Designing a minibinder against a bacterial DUF5615 domain-containing protein

The target is a DUF5615 domain-containing protein from Bacteria.

Target sequence: MRVLFDQGTPAPLRHALIGHSVETAFELGWGTLQNGALIAAAEAEGFEVFVTTDKNLKYQQNLAGRRLAVVVLSTTSWPRIRAVTAKVLEAVESAHPGSFIEVSVE

Starting binder sequence: QMSFSELFDEMLEVLRIFRRQNGRRKNRKENRRQQRYFLQQFDAFFDDDDDDDDDDDGRTRRRLRRMLIDAFETDEDFDVVYDLLAALAQ

This is the structural model for those sequences.
């Protein structure tokens, strides 16, 4: 699947998403887009999954009816996320249009 | 427990990607975007909240963060800053 990381998602996570095409908002020049504009740009470009650490996204955006799935990580900490990359991969692979999936990282 | 050296090596990969994409084009707007992005990545790699001891890793993290801020604020040659940071990871 085509996966987009927002700027707050640790970049090395991409190496755990084996079999998926990962791009970051920074690489695309979208680093200044707000969440609504970023999500719209991601849909327009054909991204299937949006990975973010912004837990408030579900209160800010109406995700129902969108083609983009959203995976939210519960922390910004790369060492903690690195310990559970299999959970992140599983969430990405189980995503479907309009999904909102939270990955709890303890 | 991840070692500081492992985390630092992974962060250097992020900087190498940045260098390949942006190493020759600099303006104030793009430089501020790059600074913000790299500081976000740096902070994600190193937990700010509980790195409270005065050990060598904690002092090295704070020094590196300051060097990154200074490099982006002064428009210093990124190649020089990258080489210094890479040497400290050894």
């Amino acid at each position: 699947m085509r996966v987009l990381f927002d700027q707050g998602t640790p970049a090395p996570l991409r190496h755990a998403l084996i079999g998926h095409s990962v791009e970051t908002a920074f690489e695309l020049g979208w680093g200044t887009l707000q969440n609504g504009a970023l999500i719209a740009a991601a849909e327009a470009e054909g991204f299937e999954v949006f990975v973010t650490t912004d837990k408030n996204l579900k209160y800010q955006q109406n995700l129902a009816g969108r083609r983009l799935a959203v995976v939210v990580l519960s922390t910004t900490s790369w060492p903690r996320i690195r310990a559970v990359t299999a959970k992140v991969l599983e969430a990405v692979e189980s995503a479907h249009p309009g999904s909102f999936i939270e990955v709890s990282v303890e | 427990q991840m070692s500081f050296s492992e985390l630092f090596d992974e962060m250097l990969e992020v900087l190498r990607i940045f260098r390949r994409q942006n190493g020759r084009r600099k303006n104030r707007k793009e430089n501020r975007r790059q600074q913000r992005y790299f500081l976000q990545q740096f902070d994600a790699f190193f937990d700010d909240d509980d790195d409270d001891d005065d050990d060598d890793d904690g002092r090295t993290r704070r020094r590196l963060r300051r060097m990154l801020i200074d490099a982006f604020e002064t428009d210093e040659d990124f190649d020089v800053v990258y080489d210094l940071l890479a040497a400290l990871a050894q």

Nothing here is measured in a lab: the structures and the effect of each change are computed predictions.

Step 1 changes the binder's Glu13 to Asn and Tyr37 to Ser. Glu13, in helix 1, hydrogen bonds to target His15, and Tyr37, in helix 2, packs against target Gln7 and Phe26. The pair is predicted to be unfavorable for binding, and the starting design remains the running best. The variant has no reliable placement on the target. Serine is probably too small to replace the ring, though the lost charge at position 13 may also matter.

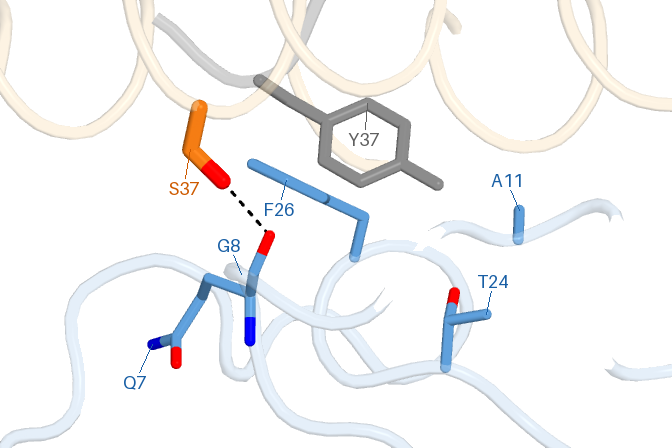
Tyr37 to Ser near target Gln7 and Phe26, with the old side chain gray, the new one orange and target residues blue. Dashes in these pictures mark polar contacts in a single prediction; some don't hold up in repeat predictions, and the text doesn't count them.

Step 2 changes Ile17 to Leu and Tyr37 to His. Ile17, in helix 1, only grazes target Glu27, while Tyr37 rests on target Gln7 and Phe26. The prediction is a regression from the running best, and the binder's position becomes uncertain. Histidine keeps a ring, but a smaller, more polar one that may cover Phe26 less well.

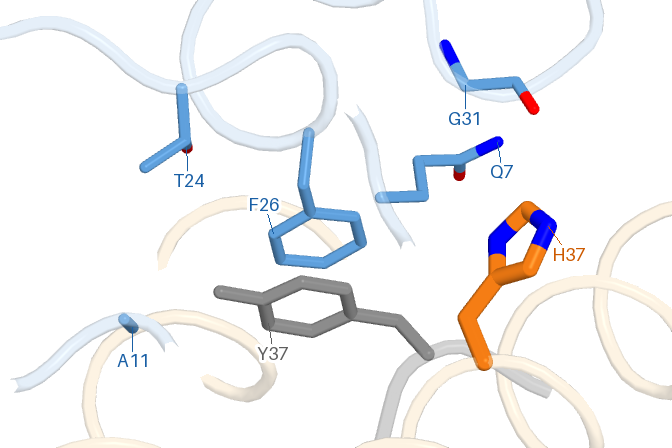
Tyr37 to His near target Gln7 and Phe26.

Step 3 changes Glu10 to Trp, Tyr37 to Met and Gln41 to His. Glu10, in helix 1, packs against and hydrogen bonds to target Trp78 and forms a salt bridge with target Arg82. Gln41, in helix 2, hydrogen bonds to the target backbone at Gln7, Thr9 and Ala11, and Tyr37 covers target Gln7 and Phe26. This binder is predicted to bind more weakly than the running best. No dependable complex emerges, and with three contact residues replaced, the cause cannot be singled out.

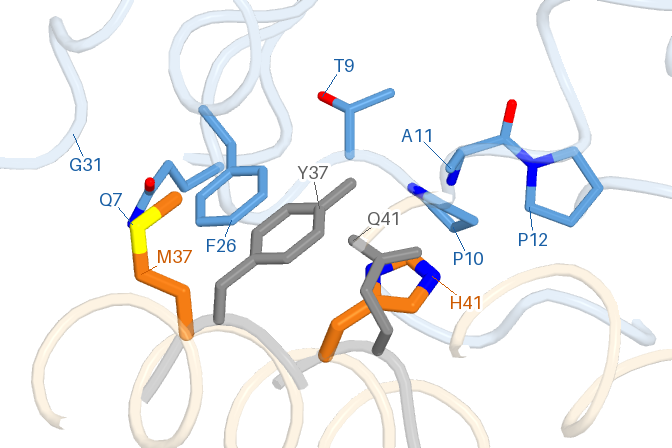
Gln41 to His and Tyr37 to Met, overlaid on the earlier pose, near target Gln7, Thr9, Ala11 and Phe26.

Step 4 changes Glu13 to Asp and Arg36 to His. Glu13 hydrogen bonds to target His15, and Arg36, in helix 2, brushes target Gln7, Gly31 and Thr32. The changes leave predicted binding about the same and are not kept. Asp13 hardly reaches His15 and His36 makes no lasting contact, while binder Met2 picks up target Trp78 and binder Ala44 picks up target Pro10. Either the lost contacts matter little or the new ones offset them.

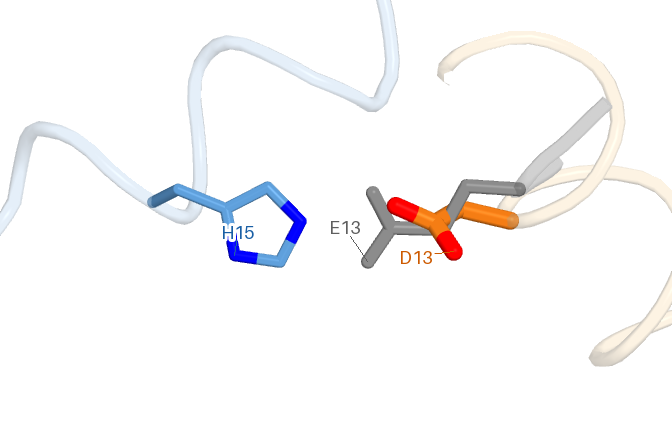
Glu13 to Asp beside target His15.

Step 5 changes Tyr37 to Met and Gln40 to Asn. Gln40, a turn along helix 2 from Tyr37 and its contacts with target Gln7 and Phe26, lightly touches target Gln7 and Gly8. The pair is computed to be unfavorable for binding, with no trustworthy pose. Since Gln40 contributes little contact, the likelier cause is that flexible methionine poorly mimics tyrosine's flat face.

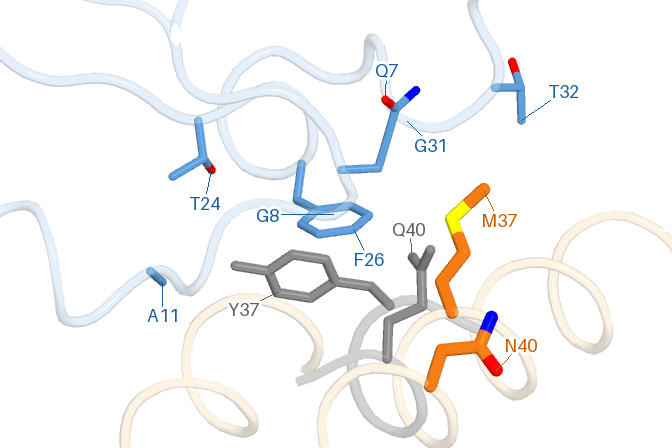
Tyr37 to Met and Gln40 to Asn near target Gln7, Gly8 and Phe26.

Step 6 changes Glu10 to Asp, Gln21 to His and Ala44 to Met. Glu10 engages target Trp78 and Arg82, and Gln21, in helix 1, packs against target Glu27. Ala44, in helix 2, makes a backbone-to-backbone hydrogen bond with target Trp78. The prediction is an improvement, and this variant becomes the running best. Met44 keeps the backbone bond and lies across target Gly8, Thr9, Pro10 and Thr76. Asp10 gives up the salt bridge but holds Trp78 and adds target Pro12. His21 only skims Glu27, while binder Ile17 now packs against target Phe26 and Glu27. Methionine plausibly fills space that alanine left empty, but its share of the gain is not isolated.

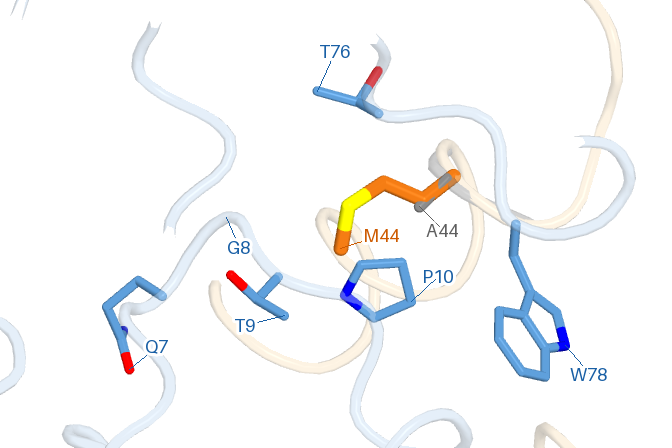
Ala44 to Met among target Gly8, Thr9, Pro10, Thr76 and Trp78.

Step 7 changes Ile17 to Thr and Met44 to Ile. Ile17 sits on target Phe26 and Glu27, and Met44 spans target Gly8 to Pro10 and Thr76. This binder is expected to bind about as strongly as the running best, which stays. Thr17 loses contact, and a few contacts elsewhere go too. Ile44 keeps the backbone bond and packs against target Gly8, Pro10 and Trp78, suggesting that this site accepts more than one hydrophobic shape.

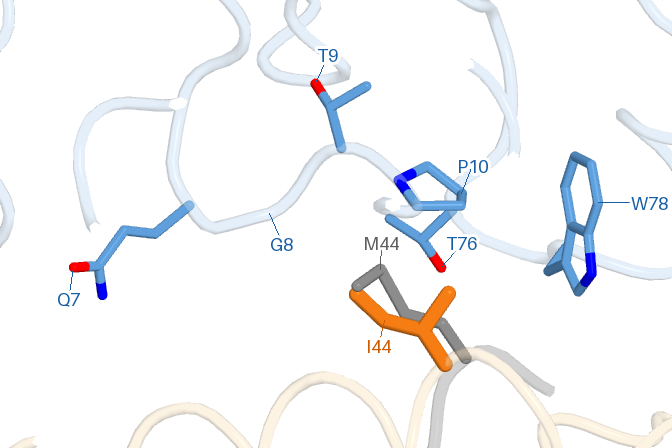
Met44 to Ile near target Gly8, Pro10 and Trp78.

Step 8 changes Phe45 to Arg and Asp47 to Tyr. Phe45, in helix 2, packs against target Pro12 and Trp78. Asp47, in the following loop, hydrogen bonds to target Ser77 and forms a salt bridge with target Arg80. The changes greatly weaken predicted binding, and the model cannot place the binder with confidence. A charge between two nonpolar rings is probably costly, and tyrosine cannot offer Arg80 a negative charge.

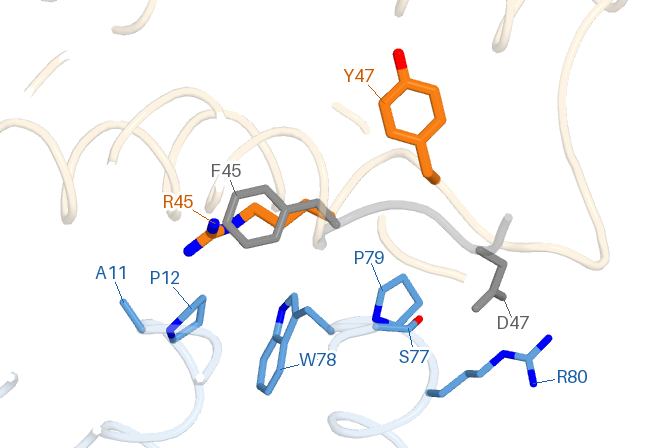
Phe45 to Arg and Asp47 to Tyr near target Pro12, Ser77, Trp78 and Arg80.

Step 9 changes Asp10 to Leu, Arg33 to Phe and Gln34 to Arg. Asp10 touches target Pro12 and hydrogen bonds to target Trp78. In helix 2, Arg33 and Gln34 both pack against target Phe26, and Arg33 also hydrogen bonds to its backbone. The set is predicted to be strongly unfavorable, leaving the pose unresolved. Neither leucine nor phenylalanine can make those side-chain hydrogen bonds, which may explain part of the drop.

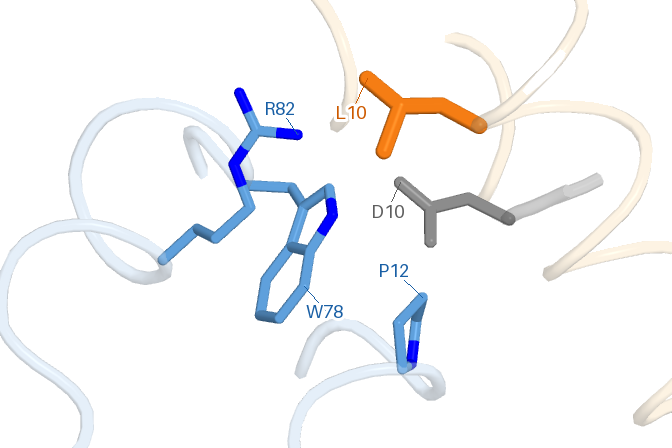
Asp10 to Leu near target Pro12, Trp78 and Arg82.

Step 10 changes Glu30 to Asp and Tyr37 to Arg. Glu30, in helix 2, just brushes target Phe26, and Tyr37 packs against target Gln7 and Phe26. The computed result is a regression from the running best. Asp30 has no stable contact, and Arg37 reaches target Phe26 and Gly31 but leaves Gln7. As with the earlier replacements, the missing tyrosine ring is the likely cost.

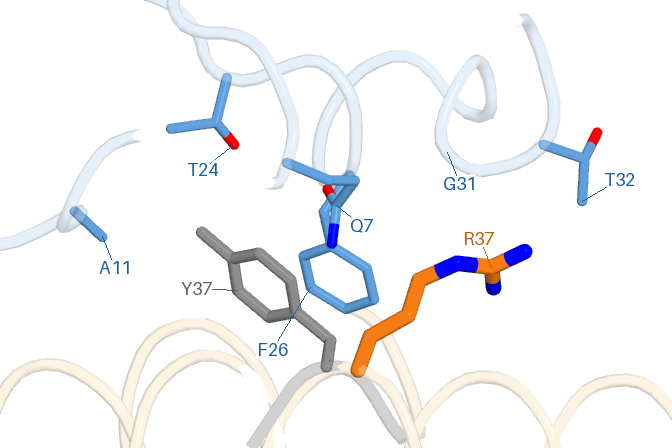
Tyr37 to Arg near target Gln7, Phe26 and Gly31.

Step 11 changes Ile17 to Val, Glu30 to Gly and Gln34 to Phe. All three touch target Phe26, Glu30 only faintly, and Ile17 also meets target Glu27. This binder is predicted to bind about as well as the running best and is not kept. Val17 retains only Glu27, Gly30 has no contact, and Phe34 takes over the packing against Phe26. Binder Glu13 loses its bond to target His15, and binder Asp10 its packing against target Trp78. The three changed positions appear tolerant.

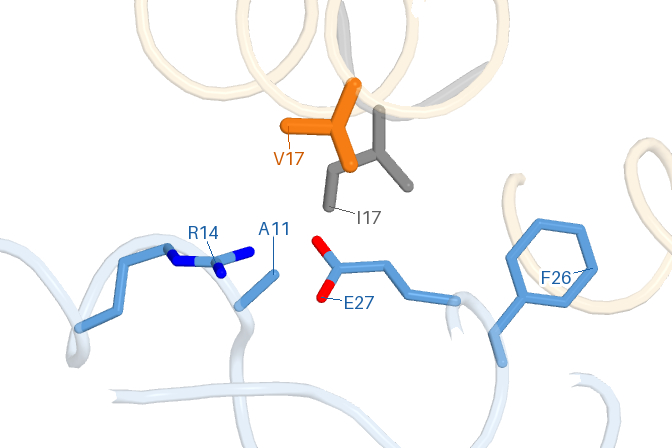
Ile17 to Val near target Phe26 and Glu27.

Step 12 changes Arg20 to Trp and Asp47 to Glu. Arg20, in helix 1, forms a salt bridge with target Glu27 while lying near the like charge of target Arg14. Asp47 engages target Ser77 and Arg80. The changes sharply weaken predicted binding, and no credible pose remains. Position 47 keeps its charge, so suspicion falls on the bulky tryptophan, which cannot pair with Glu27.

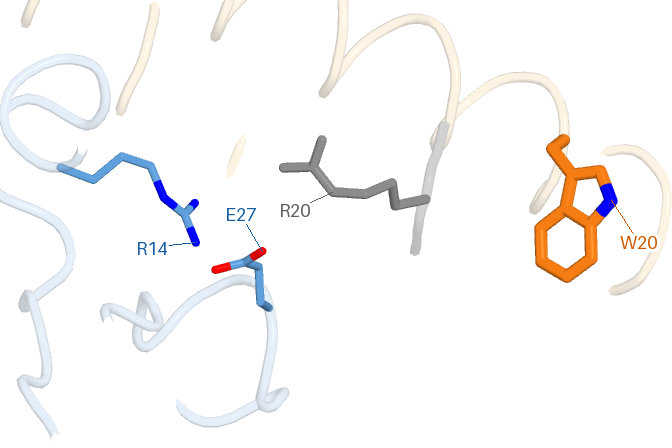
Arg20 to Trp, overlaid on the earlier pose, near target Arg14 and Glu27.

Step 13 changes Asp47 to Glu and Asp49 to Glu, two loop residues that each form a salt bridge with target Arg80. The pair is predicted to be roughly neutral for binding and is not kept. Glu47 shifts to hydrogen bond with target Thr76 and the Ser77 backbone, and Glu49 loses contact. Binder Asp48 moves in against target Ser77 and Arg80, so the acidic loop seems able to share the work. The tolerance of Glu47 here also points to Trp20 as the problem in step 12.

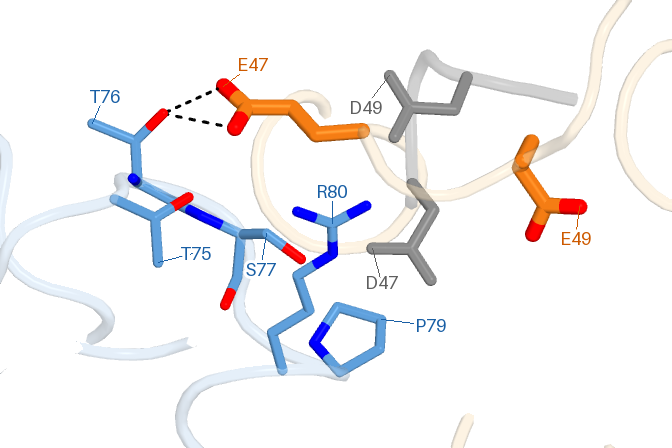
Asp47 to Glu and Asp49 to Glu near target Thr76, Ser77 and Arg80.

Step 14 changes Glu13 to Asn, Met44 to Asn and Asp49 to Leu. Glu13 bonds to target His15, Met44 covers target Gly8 to Pro10 and Thr76, and Asp49 pairs with target Arg80. The prediction is a regression from the running best. Asn13 and Leu49 make no lasting contact, and the salt bridges from binder Glu6 to target Arg82 and binder Asp47 to target Arg80 disappear. Asn44 keeps Thr76 and the Trp78 backbone bond and adds a bond to the Gly8 backbone, but leaves Thr9 and Pro10. Lost nonpolar packing and lost charge pairing could both contribute.

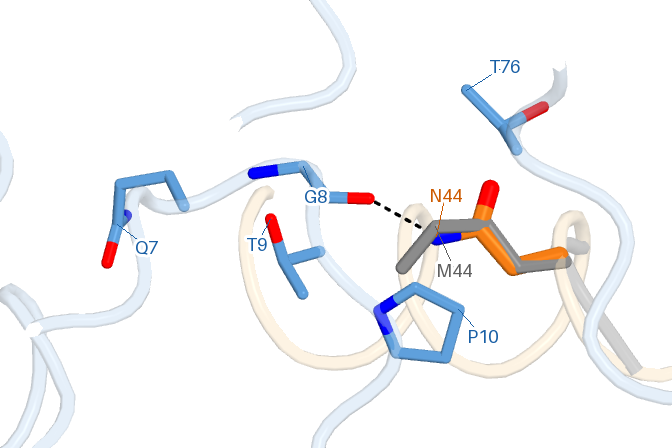
Met44 to Asn near target Gly8, Pro10 and Thr76.

Step 15 changes Leu7 to Phe and Gln40 to Arg. Leu7, in helix 1, has no steady target contact in the running best, and Gln40 packs against target Gln7. This binder is predicted to bind much more strongly and becomes the running best. Phe7 stays off the target and Arg40 only grazes Gln7 and Gly8, so their own contacts do not explain the gain. Elsewhere, binder Val14, Phe18 and His21 gain packing against target Phe26, Glu27 and Leu28, respectively, while binder Asp10 lets go of target Trp78. Helix 1 may have settled into a better position.

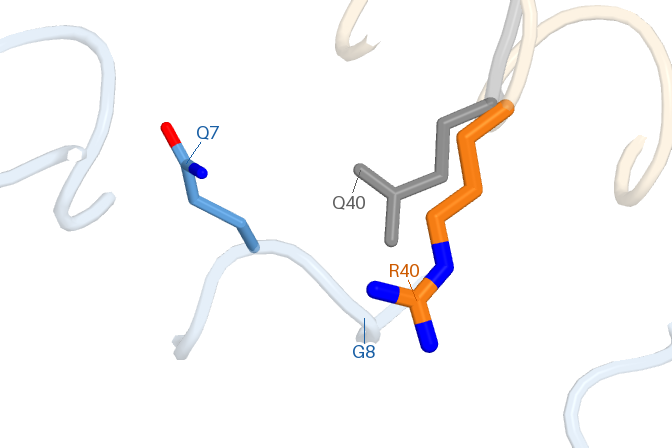
Gln40 to Arg near target Gln7 and Gly8.

Step 16 changes Gln1 to Ser, at the binder's N terminus, and Asp9 to Arg, in helix 1. Neither old residue has a steady target contact. The changes strengthen predicted binding and are carried into the running best. The new residues also stay clear of the target, so contacts offer no explanation. An effect on the binder's own fold or overall charge is possible.

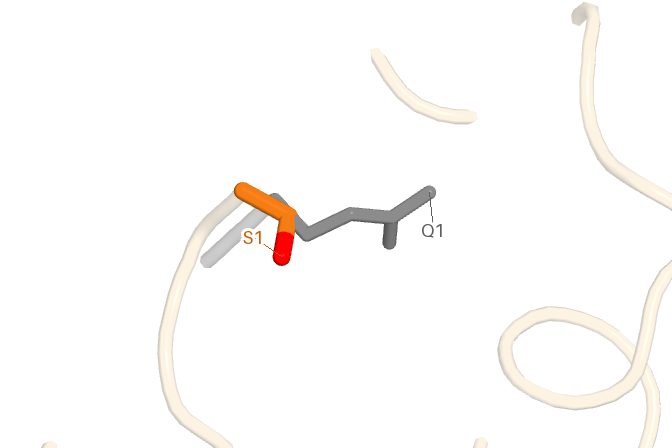
Gln1 to Ser, with no target residue close enough to draw.

Step 17 changes Val14 to Ile, His21 to Leu and Arg33 to Leu. Val14 packs against target Phe26 and Glu27, His21 against target Leu28, and Arg33 against target Thr32. The set is predicted to be strongly unfavorable for binding. Leu33 keeps Thr32, but Ile14 merely brushes target Ala11 and Leu21 moves to Phe26. Helix 1 appears displaced, perhaps because the larger side chain at position 14 does not fit.

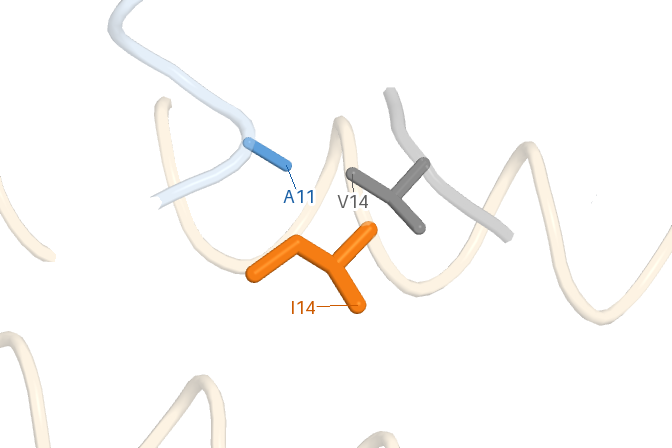
Val14 to Ile near target Ala11, with the old binder overlaid on the new pose.

Step 18 changes Glu6 to Pro and Phe18 to Tyr, both in helix 1. Glu6 forms a salt bridge with target Arg82, and Phe18 packs against target Phe26 and Glu27. The prediction is a large regression from the running best. Pro6 makes no contact, Tyr18 keeps only Phe26, and binder Glu13 loses its bond to target His15. Proline removes the charge and probably disturbs the helix, and the added hydroxyl at position 18 may also fit poorly.

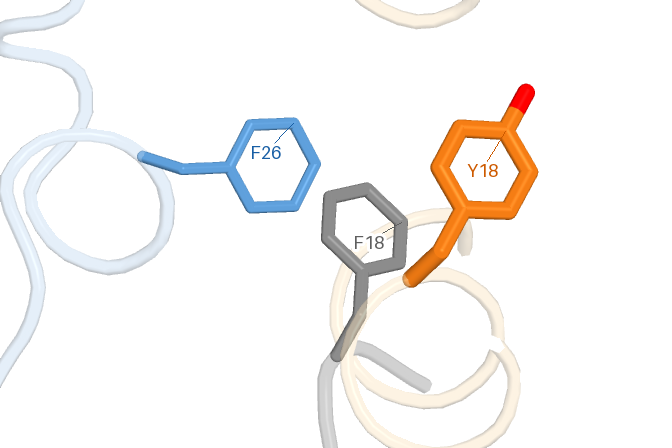
Phe18 to Tyr near target Phe26, with the old binder overlaid on the new pose.

The best design overall comes from step 16. It carries Gln1 to Ser, Leu7 to Phe, Asp9 to Arg, Glu10 to Asp, Gln21 to His, Gln40 to Arg and Ala44 to Met. Its modelled interface is confident, and it is predicted to bind far better than the starting design.

Final binder sequence: SMSFSEFFRDMLEVLRIFRRHNGRRKNRKENRRQQRYFLRQFDMFFDDDDDDDDDDDGRTRRRLRRMLIDAFETDEDFDVVYDLLAALAQ

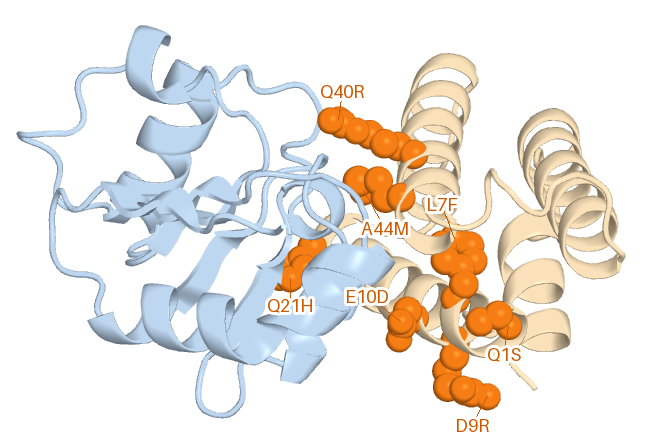
The final complex, with the target pale blue, the binder pale orange and side chains that differ from the start as orange spheres.

The predictions favor a binder that surrounds target Phe26 with mostly nonpolar and aromatic side chains, here Val14, Phe18, Tyr37 and Phe38, while His21 rests on target Leu28. Tyrosine at binder position 37 has the best support, since every variant replacing it does worse, though always alongside other changes. Along the target's Gly8 to Pro12 stretch and Trp78, the predictions favor binder Gln41 for backbone hydrogen bonds, a hydrophobic Met or Ile at position 44, and an aromatic ring at 45.

Around these patches, the predictions favor acidic binder residues: Glu6 toward target Arg82, Asp10 and Glu13 toward target His15, and an acidic loop near target Ser77 and Arg80. Binder positions 17, 30, 34 and 36 seem more forgiving, and positions with little target contact are worth varying. With the caution that no change is tested alone, the predictions argue against a charge at binder position 45, a small polar residue at 44, tryptophan in place of Arg20, extra bulk at 14 or 18, and proline in helix 1.